The target was Protein yippee-like from Mesangiospermae, possibly a single domain of it.

Target sequence: MAAELVGPRLYSCHNCRNHVALHDDIISKAFQGRNGRAFLFSHAMNVVVGPKEDRHLLTGLHTVADIYCSDCREVLGWKYERAFEASQKYKEGKFIFEKSKIAKENW

Starting nanobody (VHH), numbered sequentially along the chain: EVQLVESGGGLVQPGGSLTLSCAASGFSVRFYTMAWYRQAPGKKRELVAFIDPLDITNYMDSVKGRFTISRDNAKNSVYLQMNSLRAEDTAVYYCAAELSDGYETSWGQGTLVTVSS

Modelled complex:
């Protein structure tokens, strides 16, 4: 009996289908980017982290870097490199993918 | 089409209380960082409190323990409960929403709070 292969629920780059994140790594779906809703993930795969920039949020100063698909170089979101407000430090080292930049894979 | 409308400001005696309301339209407050700022005459606008989409709150030191920010998703509104008011709390209070992470912030028109004998 061949079992149906049920891999992890993946997100892929919307442009080239490179696998970039796992559904199970979502921390929060309640973020917003320039292109609408964005999801915060604990991990990312197959991305290139760009230059660091300061971003002034209502929740205080953050250092962020855009993340790019490693295959097609599409900008997919950003990484929080540093959060200066203590209440926001849970974001450090975490990845935002904009919903419009990713697509469901395997589900 | 995004709008933030503050209400609830007024004249109150020292030691008194007020509740400010911010009614939002054009977006759902549950998914956004919402904040209250205030600006007194001749001063810079300053952050009073925020509530983020994970319901994490923070307050400026001078209001901590006296003010409470909260969100009512059903009414699409954000509140600032202000207790033990002092003369130095006199300011125009503004509601703000971070519509995109660091790129776009929406502001209300403000509501005046005067704390005076």
């Amino acid at each position: 009996m061949a079992a149906e292969l049920v891999g992890p629920r993946l997100y892929s780059c919307h442009n080239c289908r490179n696998h970039v994140a796992l559904h199970d790594d979502i921390i929060s779906k309640a973020f917003q980017g320039r292109n609408g809703r964005a999801f915060l993930f604990s991990h990312a795969m197959n991305v290139v982290v760009g230059p660091k920039e300061d971003r002034h949020l209502l929740t205080g100063l953050h250092t962020v870097a855009d993340i790019y698909c490693s295959d097609c170089r599409e900008v997919l979101g950003w990484k929080y490199e540093r959060a200066f407000e203590a209440s926001q430090k849970y974001k450090e080292g975490k990845f935002i993918f904009e919903k419009s930049k990713i697509a469901k894979e395997n589900w | 089409e995004v709008q933030l409308v503050e209400s609830g400001g007024g004249l109150v005696q020292p030691g008194g209380s007020l509740t400010l309301s911010c009614a939002a339209s054009g977006f759902s407050v549950r998914f956004y960082t919402m904040a209250w700022y205030r600006q007194a005459p001749g001063k810079k606008r300053e952050l009073v409190a925020f509530i983020d989409p994970l319901d994490i709150t923070n307050y400026m030191d001078s209001v901590k323990g006296r003010f409470t920010i909260s969100r009512d998703n059903a009414k699409n509104s954000v509140y600032l409960q202000m207790n033990s008011l002092r003369a130095e709390d006199t300011a125009v209070y503004y509601c703000a929403a971070e519509l995109s992470d660091g790129y776009e912030t929406s502001w209300g028109q403000g509501t005046l709070v005067t704390v005076s004998s």

All structures and binding changes were predicted computationally, and none was confirmed by measurement.

Where L54→V was made in CDR2, the binder's predicted affinity fell. Leucine and valine both rested against target Y90, so the contacts did not explain the loss from shortening this side chain. The starting design remained the running best.

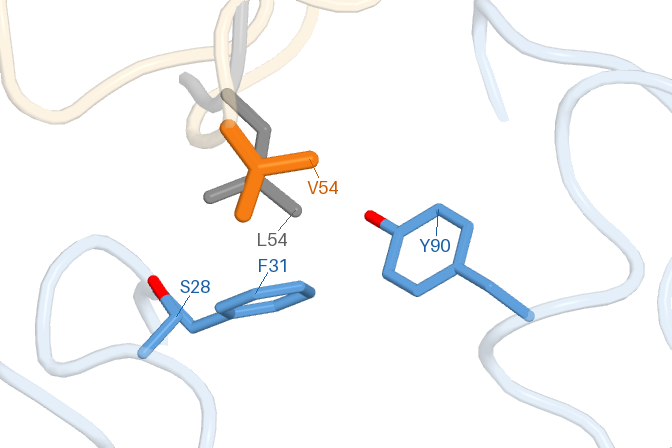
L54→V beside target S28, F31 and Y90, with the old side chain gray, the new one orange and target residues blue. In every panel, a dashed line is a polar contact in that particular model; some don't hold up in repeat predictions, and the text doesn't count them.

Incorporating F50→T in CDR2 with E98→F and S100→T in CDR3 was predicted to reduce affinity greatly. Binder F50 had lain against target T59 and Q88, and binder S100 against target G33. Binder E98 had contacted target L57 and L58 and hydrogen-bonded to the L58 backbone, a bond that a phenylalanine side chain cannot make. The variant could not be placed reliably on the target and was dropped, with no single mutation identifiable as the cause.

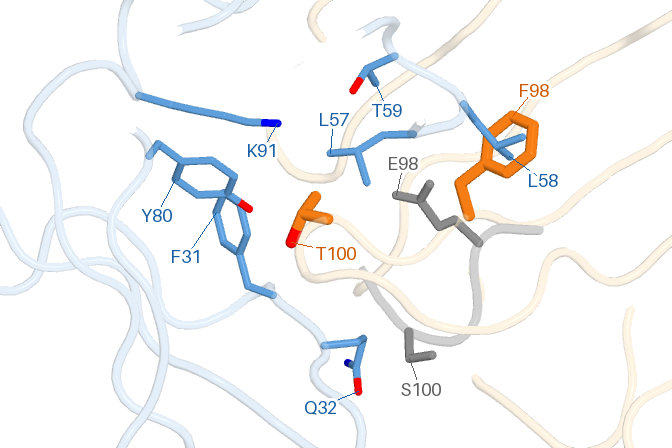
E98→F and S100→T, superimposed on the earlier pose, near target F31, Q32, L57 and L58.

L99→N in CDR3 left the nanobody a stronger binder in the prediction. Leucine had only grazed target Q32, whereas asparagine settled against it, perhaps because a polar amide suited a glutamine neighbor better. Other contacts shifted as well: binder F31 reached target R37, binder L54 reached target S28, and binder S100 met target F31. Binder D101 gave up its backbone pairing with target Q32, its salt bridge to R55 and its contact with L57. The gain may therefore have reflected a reseating of the loop, and this variant became the running best.

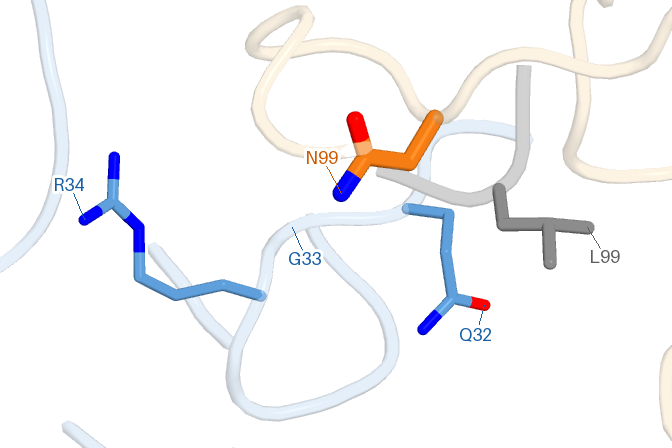
L99→N beside target Q32, G33 and R34.

Carrying S100→A and D101→P in CDR3, the binder was predicted to bind much like the running best. Alanine kept the backbone pairing with target Q32 and the contact with W78, but lost serine's additional hydrogen bond to the Q32 backbone and some packing. Proline, which has no backbone NH, stayed against target W78 without aspartate's main-chain bond to R55. New contacts from binder F31 to target Q32, including a backbone pairing, and from binder A96 to target L58 may have offset these losses. Neither mutation was kept.

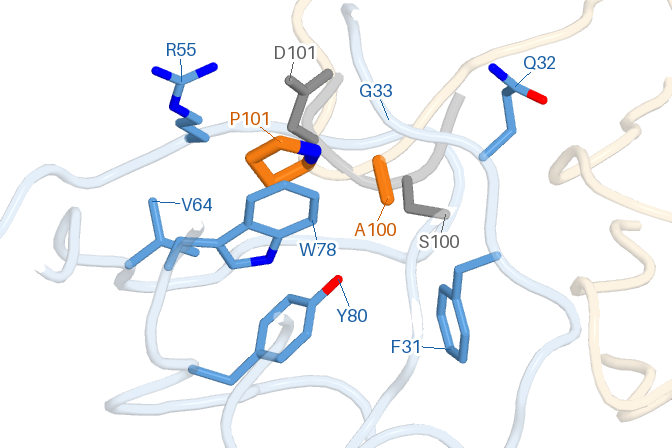
S100→A and D101→P near target F31, Q32, R55 and W78.

The computed verdict on A35→Y in CDR1, I56→V in CDR2 and A96→F in CDR3 was a large loss in affinity. Both alanines had sat just within reach of target L58, and the isoleucine had leaned on target S87 and Y90. No dependable binding mode emerged. Two aromatic rings in place of methyl groups may have crowded the space for target L58 or disturbed the nanobody's fold, although the mutations were not separated. All three were discarded.

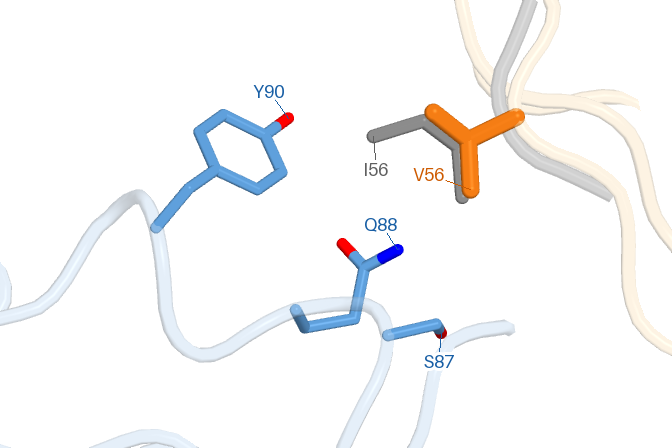
I56→V, superimposed on the earlier pose, near target S87, Q88 and Y90.

The R30→V, F31→S and Y32→S variant of CDR1 was a much weaker predicted binder than the running best. Position 30 only brushed target A30 with either side chain. Binder F31 had packed against target A30 and R37, and binder Y32 against target Q32; the serines made only glancing contact at 31 and nothing persistent at 32. The loss of aromatic surface was the likely cost, and the variant was set aside.

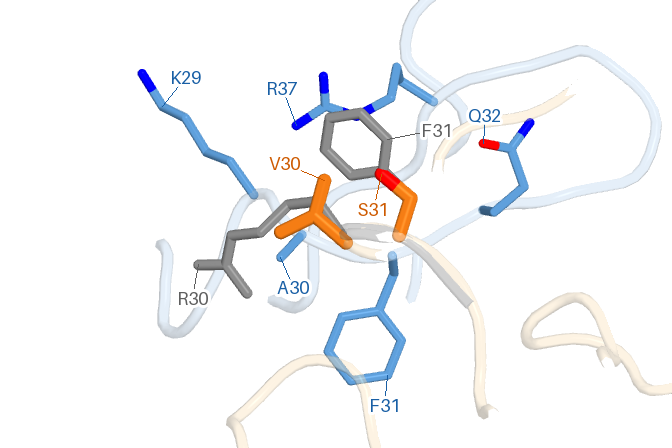
F31→S and R30→V near target K29, A30, Q32 and R37.

Where S100→Y and Y103→E were made in CDR3, modelled affinity dropped steeply. The serine had fitted among target F31, Q32 and W78 while hydrogen-bonding to the Q32 backbone, and binder Y103 had rested on target R34. The variant had no well-defined placement. Tyrosine may have been too large for the serine's niche, but losing the ring at 103 could also have contributed. The running best was unchanged.

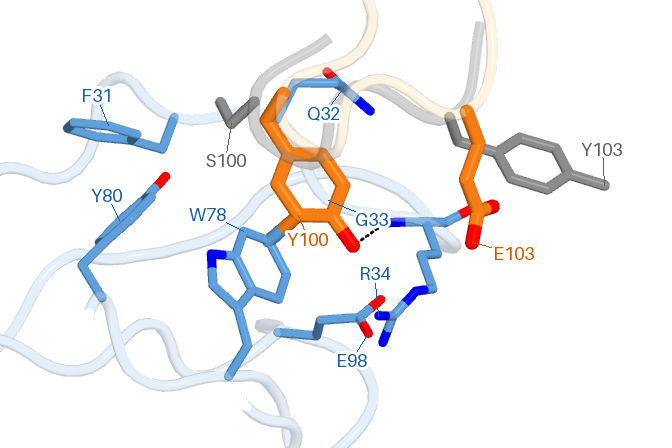
S100→Y and Y103→E near target F31, Q32, R34 and W78.

Incorporating F50→R and D101→P sharply reduced predicted affinity. The complex was too uncertain to assign new contacts. Binder F50 had covered target T59, while binder D101 had touched target W78 and bonded through its backbone to R55. Because proline at 101 had been tolerated alongside S100→A, suspicion fell more on exchanging a flat hydrophobic ring for a flexible cation at 50, though that change was not tested alone. The pair was not retained.

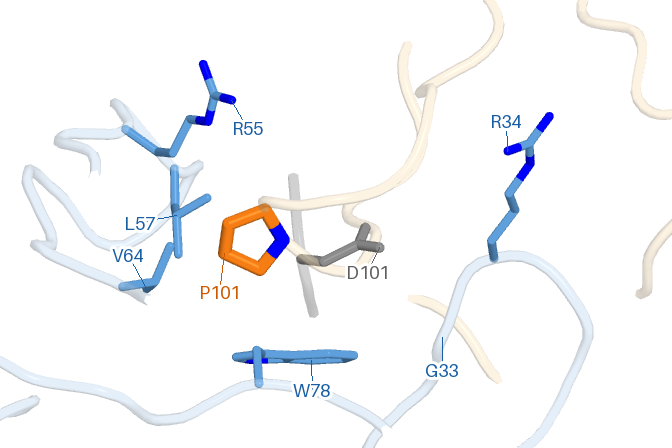
D101→P near target G33, R34, R55 and W78.

R30→S, Y103→R and T105→V left the nanobody an about equally good binder by prediction. Position 30 stayed at the margin of target A30. Arginine at 103 replaced tyrosine's packing against target R34 with a salt bridge to E53, but also brought its positive charge close to target R34 and R55, so attraction and repulsion may have cancelled. In CDR3, valine at 105 did not sustain threonine's contact with target L58. Binder D52 also lost its hydrogen bond to target Y90, and binder L54 its contact with target S28. The variant was not adopted.

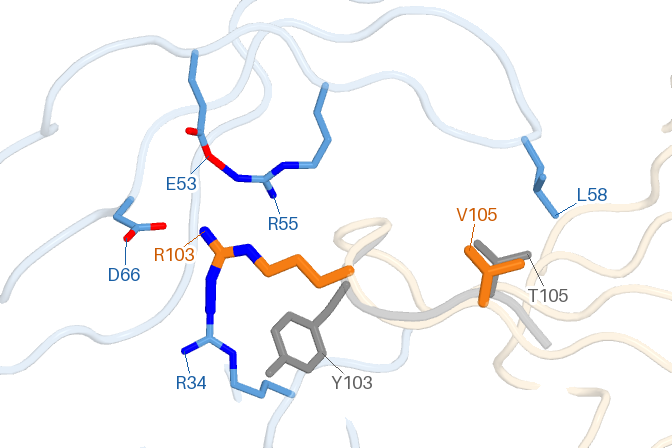
Y103→R and T105→V near target R34, E53, R55 and L58.

Carrying E98→H and Y103→F, the binder was expected to bind far worse than the running best. No reliable complex was obtained. The mutations removed the glutamate that had lain along target L57 and L58 and bonded to the L58 backbone, as well as the hydroxyl of the tyrosine beside target R34. Since position 103 had already accepted arginine, the glutamate seemed the more probable source of the loss. Both mutations were dropped.

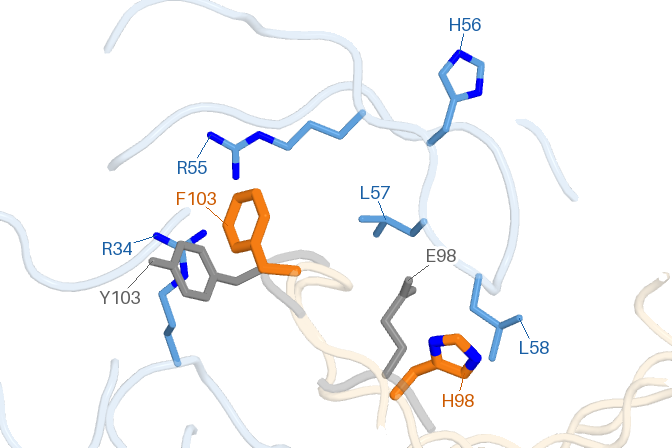
E98→H and Y103→F near target R34, R55, L57 and L58.

For L54→V with I56→V in CDR2, the prediction pointed to a gain in affinity. Binder V54 kept target F31 and Y90 but no longer reached S28, and binder V56 kept target S87 but no longer reached Y90. These reduced contacts did not account for the improvement. L54→V alone had been unfavorable in the starting design, so its effect may have depended on a smaller neighbor at 56 or on N99, or I56→V may have outweighed it. Both valines joined N99 in the running best.

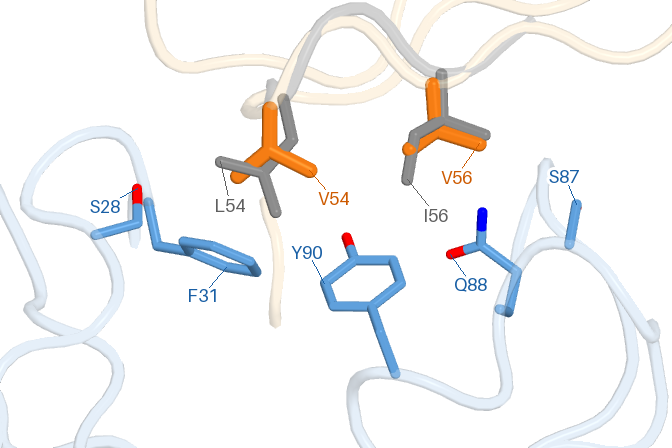
L54→V and I56→V near target S28, F31, S87 and Y90.

The F50→N and Y103→E variant was modelled as a far weaker binder than the running best. Asparagine made no lasting contact where phenylalanine had met target T59 and Q88, and the nanobody sat differently on the target. In that arrangement binder E103 left target R34, paired with the Q32 backbone, packed along L57, L58 and T59, hydrogen-bonded to the latter two and formed a salt bridge with K91. Extensive contacts at one residue evidently did not make up for the original binding mode, and the variant was discarded.

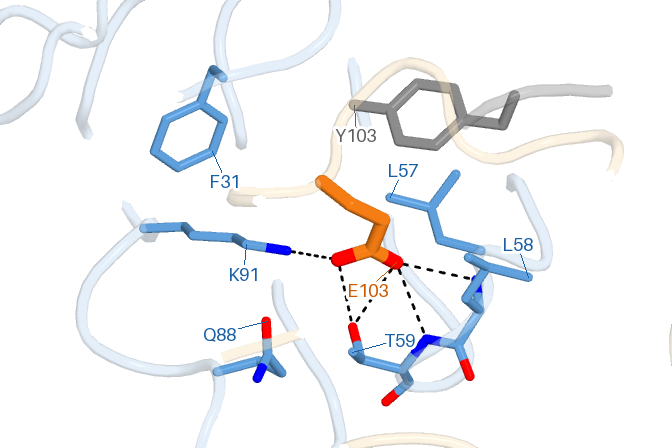
Y103→E, with the previous binder superimposed on the variant's pose, near target L57, L58, T59 and K91.

Where Y32→H, S100→A and D101→P were made together, predicted affinity fell markedly. Histidine stayed against target Q32, but position 100 lost its hydrogen bonds to that residue's backbone and shifted from target F31 to R34, keeping W78. Proline packed against target L57, V64 and W78 without aspartate's bonds to R34 and R55. Binder N99 also lost target Q32, although binder F31 gained packing and a backbone pairing there. The two CDR3 mutations had been tolerated earlier, when position 100 kept its backbone pairing, so losing that anchor may have mattered here. The running best stood.

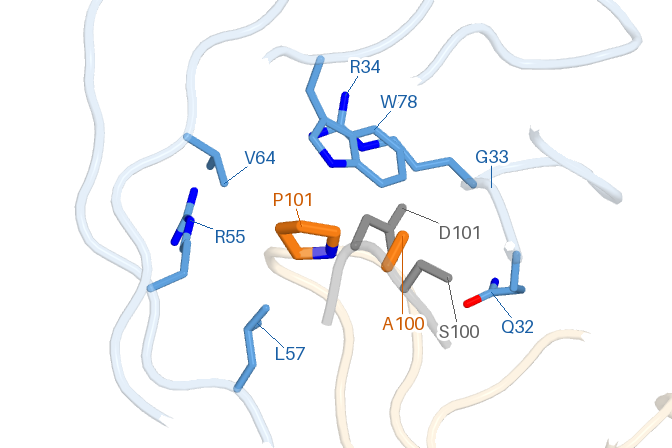
D101→P and S100→A near target Q32, R34, L57, V64 and W78.

Incorporating Y32→H alone did not appreciably alter predicted affinity. The smaller ring lay against target Q32 as tyrosine had, suggesting that either could serve and that histidine by itself did not explain the preceding loss. The variant was not taken forward.

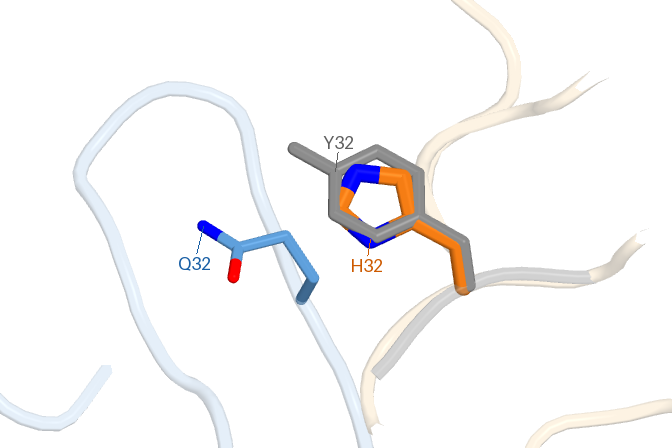
Binder Y32→H beside target Q32.

S100→A alone left the nanobody a comparably good binder in the computation. Alanine retained the packing against target F31 and W78 and the backbone pairing with Q32, losing only the hydroxyl's bond. Binder F31 gained a backbone pairing with target Q32, and binder N99 touched target G33. Small size and backbone position thus appeared to matter more than the hydroxyl. Serine remained in the running best.

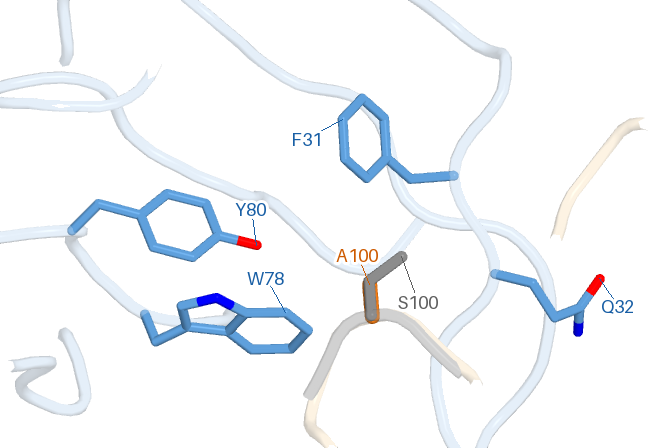
S100→A near target F31, Q32, W78 and Y80.

Carrying Y32→H, D101→Y and T105→V, the binder was predicted to bind better than the running best. Histidine preserved the contact with target Q32, and valine that with target L58. Like aspartate, binder Y101 touched target G33 and W78 and hydrogen-bonded to R34 and R55, but it also packed against both arginines, while binder Y103 lost its contact with target R34. An aromatic ring can lie favorably along arginine side chains, making Y101 a plausible contributor, although no variant isolated it. All three mutations were carried forward.

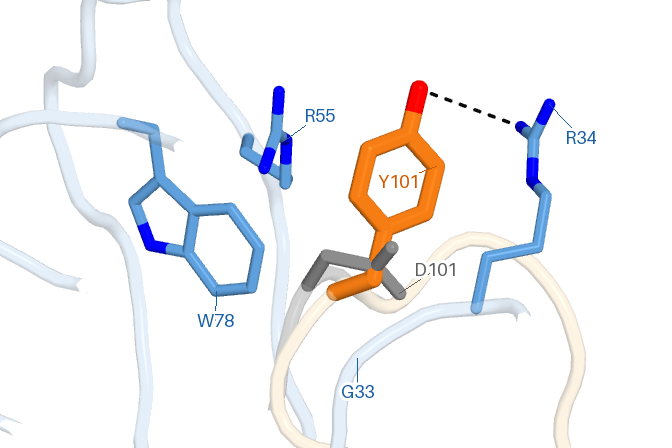
D101→Y among target G33, R34, R55 and W78.

For H32→Q, N58→H and E98→W, the prediction indicated a large loss in affinity. Binder H32 had rested on target Q32, and binder N58, in CDR2, had only skimmed target E85 and S87. Binder E98 had still held target L57 and L58, with its hydrogen bond to the L58 backbone. The variant could not be positioned with confidence, like both earlier variants that replaced this glutamate, although each carried other mutations too. It was not kept.

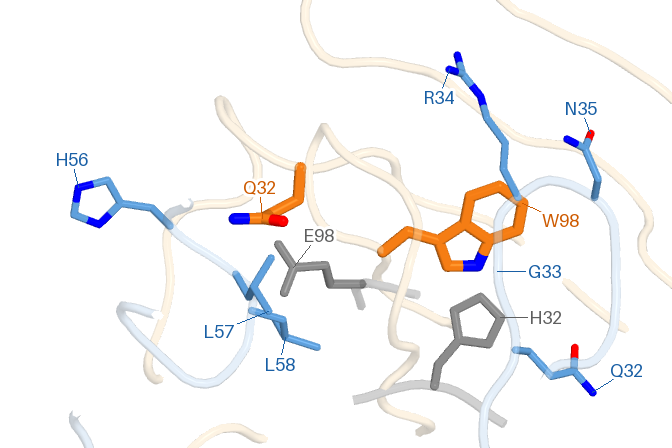
Binder E98→W and H32→Q, superimposed on the earlier pose, near target Q32, H56, L57 and L58.

The best design overall carried Y32→H, L54→V, I56→V, L99→N, D101→Y and T105→V. It was predicted to bind far better than the starting nanobody, with a confidently modelled interface.

Final sequence: EVQLVESGGGLVQPGGSLTLSCAASGFSVRFHTMAWYRQAPGKKRELVAFIDPVDVTNYMDSVKGRFTISRDNAKNSVYLQMNSLRAEDTAVYYCAAENSYGYEVSWGQGTLVTVSS

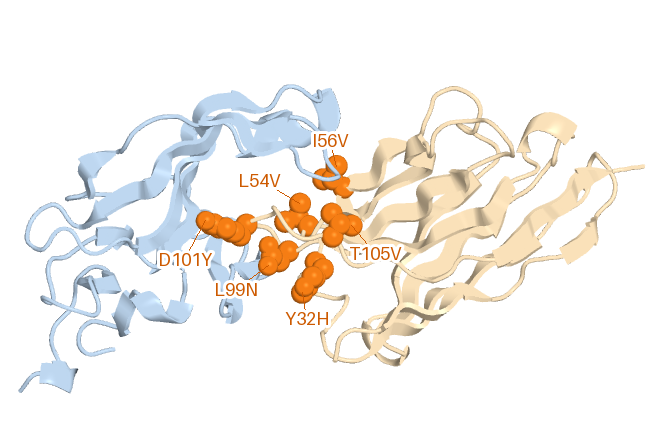
The final complex, with the target pale blue, the binder pale orange and side chains that differ from the start as orange spheres.

The predictions favored a binder that enclosed the target's L57–T59 loop with T33, framework Y37, F50, E98 and V105. Glutamate at 98, bonded to the target L58 backbone, and phenylalanine at 50 appeared especially worth preserving: every variant replacing either was predicted to bind far worse, although neither was changed alone. Along target A30–G33, the favored binder residues were a ring at 31, tyrosine or histidine at 32, asparagine at 99, and serine or alanine at 100 with its backbone paired to target Q32. Tyrosine at 101 suited the patch formed by target R34, R55 and W78, with binder Y103 hydrogen-bonded to target E53. Near the target's S87–Y90 helix, the best design used D52 for hydrogen bonds and valines at 54 and 56, introduced together.

The predictions disfavored combinations that stripped the rings from CDR1, put bulky side chains at binder positions 35, 96 or 100, or placed glutamate at 103. Proline at 101 was tolerated in only one of its three settings and, like valine at 54, had to be judged together with the surrounding mutations.